# Tuning a minibinder against a Mucilaginibacter PPC domain protein

The target was a PPC domain-containing protein from Mucilaginibacter, and the sequence used may represent just one domain of it. The binding site was a patch of strands and loops rich in charged side chains.

Target sequence: MNKLLPVLLLMLTANFAFAQDDEYVKPGQVIEKGKAPAMKYRLVNTNGKVKTYIVALFRGDDILSGVTEFAEKEGIKFAQFNAVGAISSGRLGSYDRDKQMYHIFPVKQQAEIVSFIGNIATYNGKPVVHVHMSVSQSDGTMRGGHLFHGIVWPTLELMVTAYPEGVYKKKEDETGFVLTDPELMQ

Starting binder, 64 residues: SSLGGLKMEELSKKVGEIYASNFPPEIQAPIRAKYEEAKANGEEASAYFKFANKLEREWEEANQ

Every structure and binding verdict here came from computation, with nothing measured in the lab.

The site had three stretches: target Y24 to Q29, D98 to M101, and K171 to G176, with Y123 and N124 at the edge. Helix 1 of the binder lay against the first two, while helix 3 mainly faced the third. In each round, a script made several swaps in the working design, meaning the best binder so far, and the variant was compared with it.

## Helix 1 and the target's K26 and M101

Round 1 was Y19R+N22Q. In helix 1, Y19 had rested on target M101, while N22 had touched target V25 and K26 and hydrogen-bonded to the K26 backbone. The variant outperformed the start in silico and became the working design.

R19 kept the M101 contact and added a hydrogen bond to the backbone of target Q100. Q22 kept the asparagine's contacts and also reached the target's Y24 backbone and Q29. Binder N53 gained a hydrogen bond to target Q100, and binder R57 settled against target K171. Longer reach to backbone groups probably helped, though neither swap was tested alone.

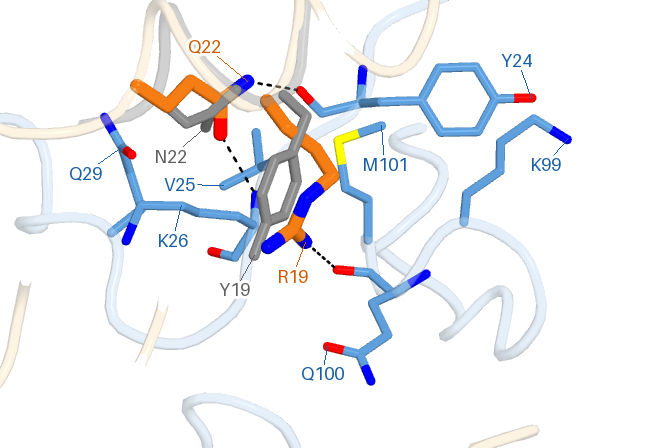
Y19R and N22Q beside target Y24, K26, Q100 and M101, with old side chains in gray, new ones in orange and target residues in blue. In every panel, a dashed line is a polar contact in that particular model; the discussion ignores those that don't recur across predictions.

## Helix 3 and the flanking loops

Round 2 tried E56R+Q64E. E56, in helix 3, had formed salt bridges with target K26 and K171, and the C-terminal Q64 had hydrogen-bonded to target N124. The predicted effect was strongly negative. The complex could not be modelled reliably, but an arginine between two lysines would be expected to turn attraction into repulsion.

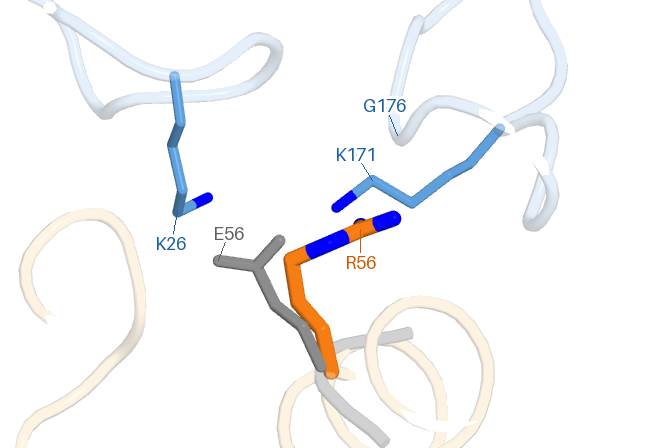
E56R overlaid on the earlier design's pose, near target K26, K171 and G176.

Round 3 changed three loop residues with L3E+F23L+Q64F. L3 had no lasting contact, F23 had leaned on target K26, and Q64 had bonded to target N124. This variant ranked far worse. E3 only grazed target R97, L23 still met K26, F64 found no stable partner, and binder Q22 came off target V25. These modest changes did not readily explain so large a drop.

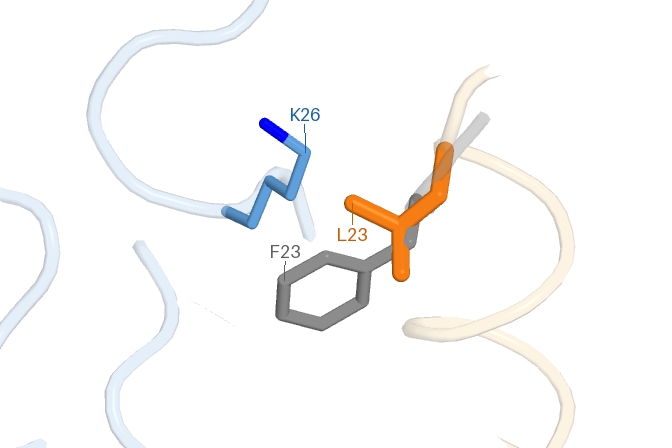
F23L next to target K26.

Round 4 brought K50D+N53Y to helix 3. K50 had touched target D173 and paired with E174. N53 had sat against target D173 and G176, hydrogen-bonding to Q100 and to the backbone of D173 and T175. The result was a much poorer predicted binder, with no trustworthy placement on the target. Aspartate would face an acidic loop, and tyrosine was probably too large for the asparagine's niche. Either could have been enough.

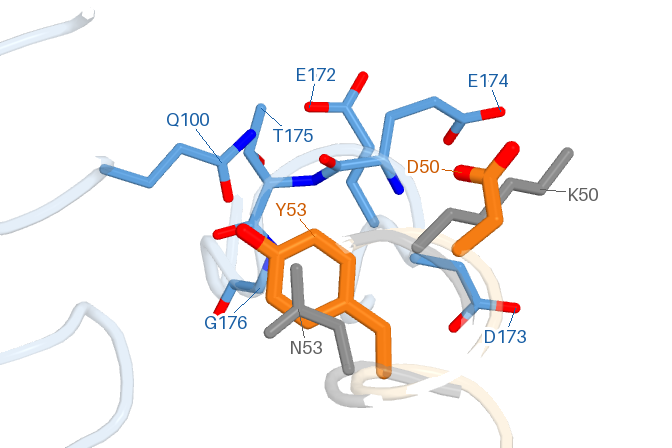
K50D and N53Y superimposed on the earlier pose, with target Q100 and E172 to G176.

In round 5, I18Y+N53Q replaced the helix 1 isoleucine lying on target M101 and the same hydrogen-bonding asparagine. The pair was computed to be highly unfavorable, and the binding mode was left uncertain. Glutamine retains the amide, but its extra carbon may have put that group out of register with the target backbone. The bulkier Y18 could equally have been responsible.

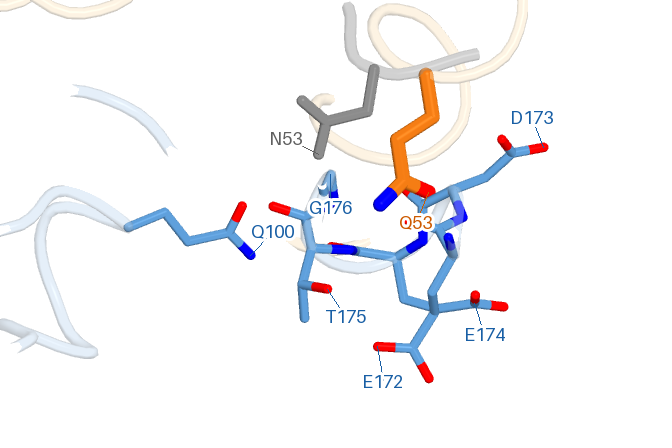
N53Q placed on the earlier pose, among target Q100, D173, T175 and G176.

## Helix 1 and its neighboring loops

Round 6 was Q22K+F23M. Q22 had been bonded to the backbone of target Y24 and K26, and F23 had rested on K26. The variant underperformed badly in silico and yielded no dependable complex. Lysine cannot both donate and accept hydrogen bonds as an amide does, and it would bring positive charge near target K26, which may account for the loss.

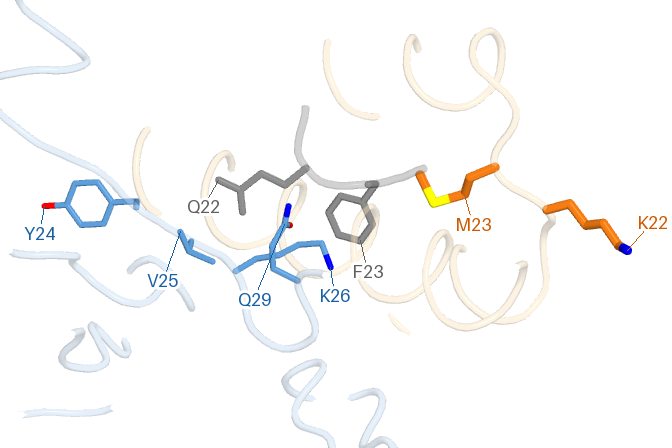
Q22K and F23M mapped onto the earlier pose, beside target Y24, V25, K26 and Q29.

Round 7 combined L6K+V15D+G16M. The loop residue L6 had touched target D98. In helix 1, V15 had touched target K99, and G16 had no consistent contact. The predicted effect was positive, and this became the working design.

K6 formed a salt bridge with target D98, D15 formed one with K99, and M16 lay against K99. Binder R19 also gained contact with target K26 and a further hydrogen bond to Q100. Matching charged residues with opposite charges in place of hydrocarbon plausibly helped, as might replacing a helix glycine, but the contributions could not be separated.

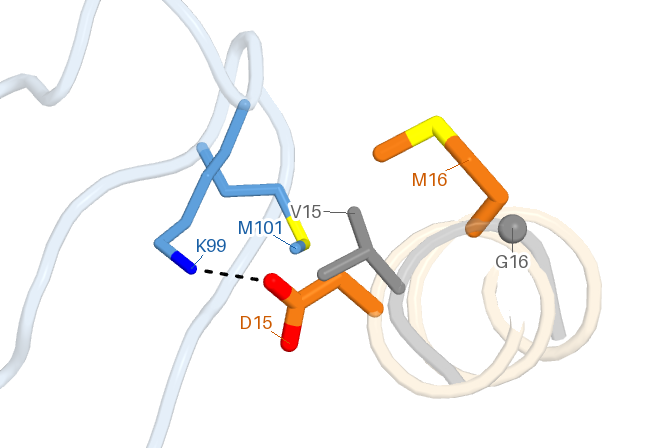
V15D and G16M with target K99 and M101.

## Both helices around the target's Q100

Round 8 tested R19Q+N53L+E56R. R19 and N53 had both hydrogen-bonded to target Q100, N53 had also held the D173 and T175 backbone, and E56 had bridged target K26 and K171. The combination ranked far worse, and no convincing pose emerged. Leucine's side chain cannot hydrogen-bond, glutamine is shorter than arginine, and position 56 again had its charge reversed, so there were several likely causes.

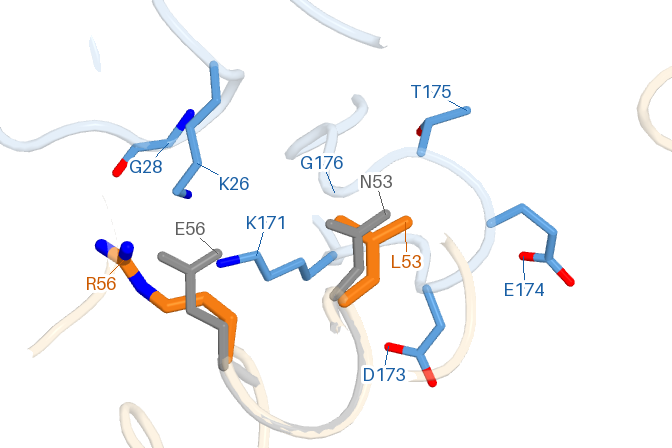
N53L and E56R overlaid on the earlier pose, with target K26, K171 and D173 to G176.

Round 9 was R19W+F49Q. Besides bonding to target Q100, R19 had lain against K26 and M101, while F49 in helix 3 had covered target K99 and Q100. This was a poorer predicted binder.

W19 kept the K26 and M101 contacts without the hydrogen bonds. Q49 bonded to Q100 but left K99. Binder K6 and M16 lost their packing on target D98 and K99, and N53 lost its bond to Q100. The new glutamine's bond, and closer contact between binder K50 and target E174, apparently did not compensate.

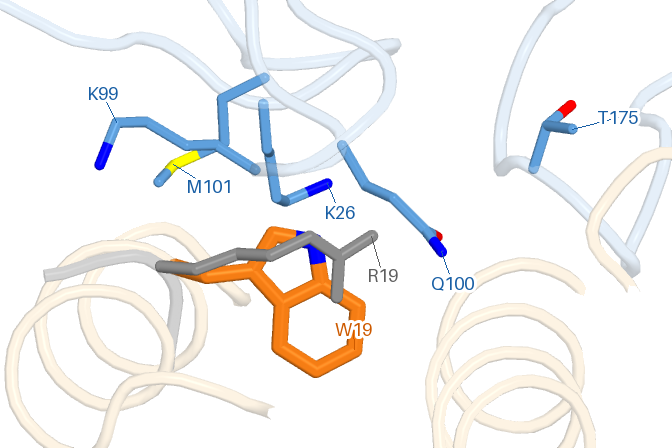
R19W near target K26, Q100 and M101.

In round 10, D15I+R19L+N53Y replaced the salt-bridge partner of target K99 and both hydrogen-bond partners of target Q100. The variant underperformed by a wide margin in silico and could not be positioned with confidence. Greasier side chains probably left polar target groups unsatisfied, and Y53 may also have crowded the loop.

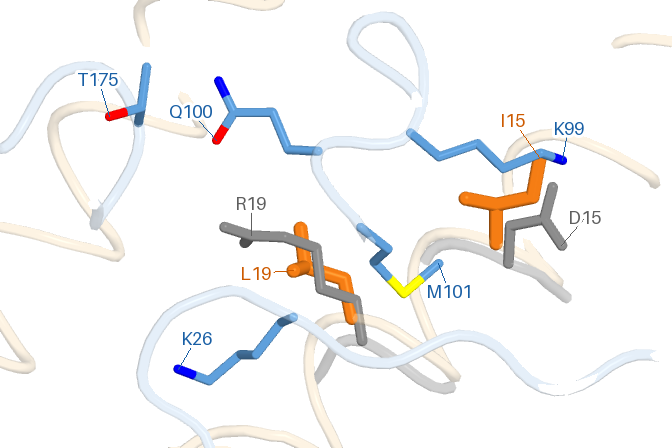
D15I and R19L superimposed on the earlier pose, facing target K26, K99, Q100 and M101.

Round 11 lengthened or enlarged two neighbors of target K99 with D15E+F49W. D15 had paired with that lysine, and F49 had rested on it and on Q100. The change was computed to be unfavorable. The binder shifted: E15 had no steady partner, W49 only brushed target D173, and binder K6 and M16 came away from target D98 and K99. The larger ring may have pushed this side of the interface apart.

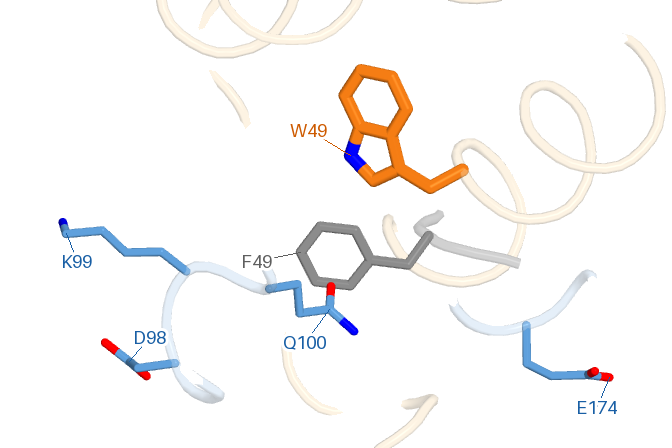
F49W with target D98, K99, Q100 and E174.

## Helix 3 and the acidic loop

Round 12 applied F49Y+K54E+E56D. F49 had covered target K99 and Q100, K54 had touched target D173, and E56 had paired with target K26 and K171. The predicted effect was sharply negative.

Y49 kept only Q100, and D56 retained its salt bridges. E54 placed a negative charge beside target D173, and binder K50 lost its bridge to E174. Binder K6 and R19 also lost packing on target D98 and K26. Repulsion at the acidic loop was the most apparent suspect, though it was not isolated.

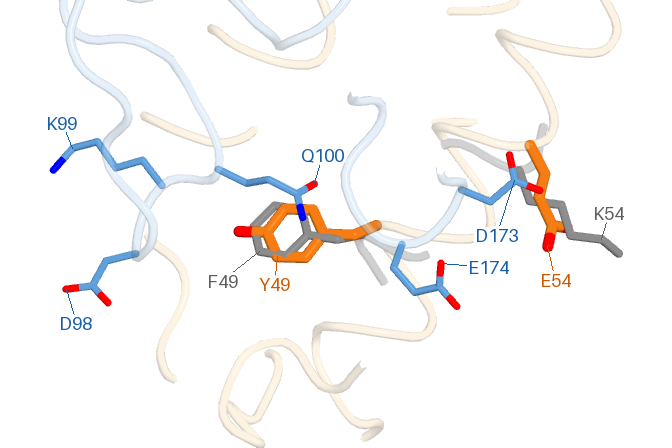
F49Y and K54E near target K99, Q100, D173 and E174.

Round 13, R19Y+K50R, restored the starting tyrosine where arginine had bonded to target Q100, and replaced the lysine paired with target E174. It ranked worse. R50 preserved that salt bridge, while Y19 touched target K26 and M101 without bonding to Q100. As in round 9, binder N53 lost its Q100 bond too, and packing loosened around target D98 and K99. This suggested that R19 helped organize the polar contacts around Q100.

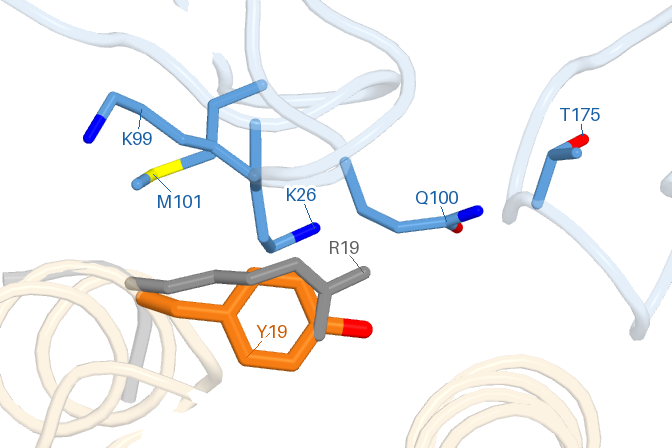
R19Y beside target K26, Q100 and M101.

Round 14 was F23Y+K50L+E56N. F23 had leaned on target K26, K50 had paired with target E174, and E56 with target K26 and K171. The variant was a far poorer predicted binder.

Y23 still met K26 and L50 touched D173 and E174, but N56 hardly reached K171. Binder S1 and S2 picked up hydrogen bonds to target E174, while K6, R19 and Q22 each lost some contact. Losing the salt bridges at positions 50 and 56 probably outweighed the gains at the N-terminus.

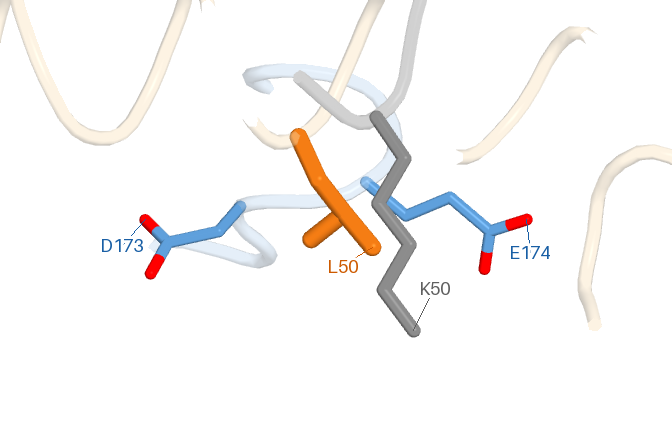
K50L against target D173 and E174.

## Contacts near the target's K26 and K99

Round 15 paired Q22I+F49Y. Q22 had bonded to the backbone of target Y24 and K26, and F49 had sat on target K99 and Q100. The swaps were computed to be strongly unfavorable, with no reliable bound arrangement. Isoleucine cannot make the amide's hydrogen bonds, but Y49 had also appeared in round 12's large drop, so either may have contributed.

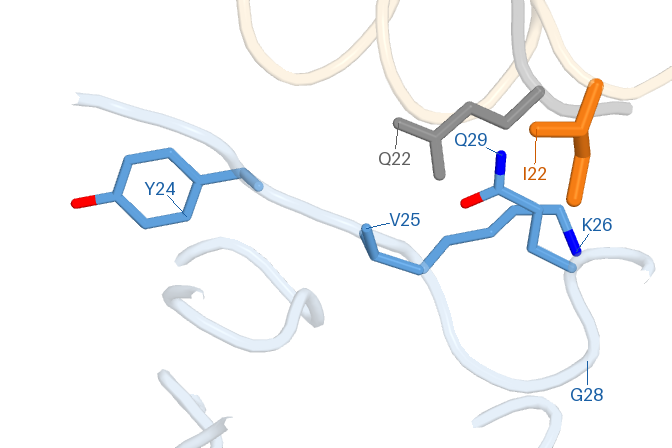
Q22I placed on the earlier pose, near target Y24, V25, K26 and Q29.

Round 16 tried D15E+F23P+Q64E. D15 had paired with target K99, F23 had touched target K26, and Q64 by then only skimmed target N124. The variant underperformed in silico.

E15 kept the salt bridge, unlike in round 11. P23 still touched K26, E64 hydrogen-bonded to N124, and the backbone of binder Q22 bonded to target Q29. However, binder E56 lost its bridge to target K171. That loss may have mattered, though the contacts did not show which swap caused it.

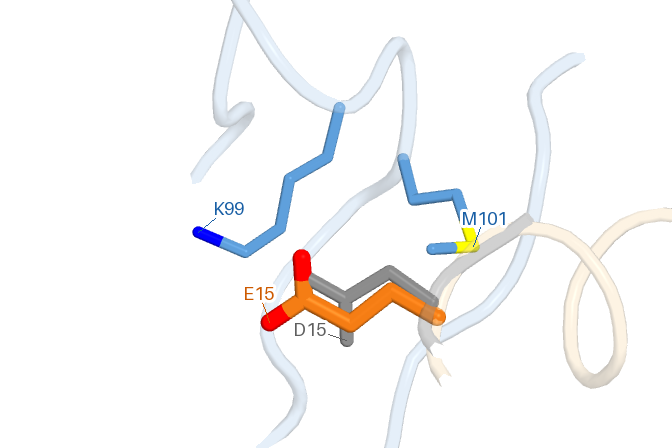
D15E with target K99 and M101.

## What the target wants from a binder

The best design came from round 7 and carried L6K+V15D+G16M+Y19R+N22Q. It was a far better predicted binder than the start, with a confidently modelled interface.

Final sequence: SSLGGKKMEELSKKDMEIRASQFPPEIQAPIRAKYEEAKANGEEASAYFKFANKLEREWEEANQ

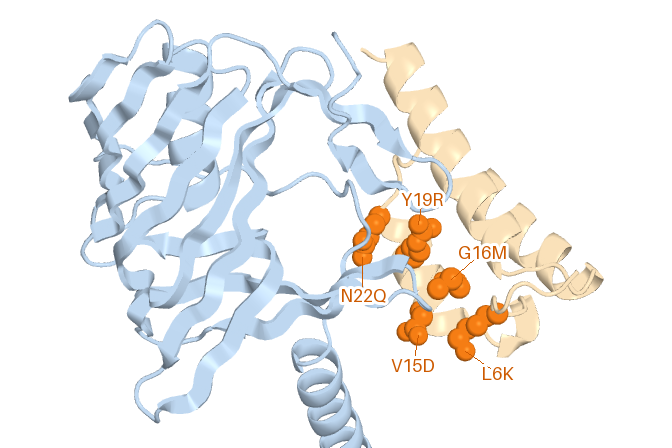
The whole final complex, with the target in pale blue, the binder in pale orange and side chains that differ from the start as orange spheres.

Since swaps always came in groups, preferences at single positions are inferences. Above all, the predictions favored matching the target's charges: binder K6 against D98, D15 against K99, E56 and E60 toward K171, with E56 also reaching K26, and K50, K54 and R57 along D173 and E174.

They also favored polar side chains that reach the target backbone: binder R19 at Q100, Q22 at Y24 and K26, and the compact N53 at D173 and T175. Every variant that replaced N53 or E56 ranked far worse. Nonpolar packing came from binder M16 and F49 on target K99, I18 on M101 and F23 on K26, and no variant that replaced either phenylalanine ranked better.

The predictions argued against acids at binder positions 50 and 54, a positive or neutral residue at 56, extra bulk at 49 or 53, and trading the hydrogen bonds of 19, 22 or 53 for hydrophobic contact.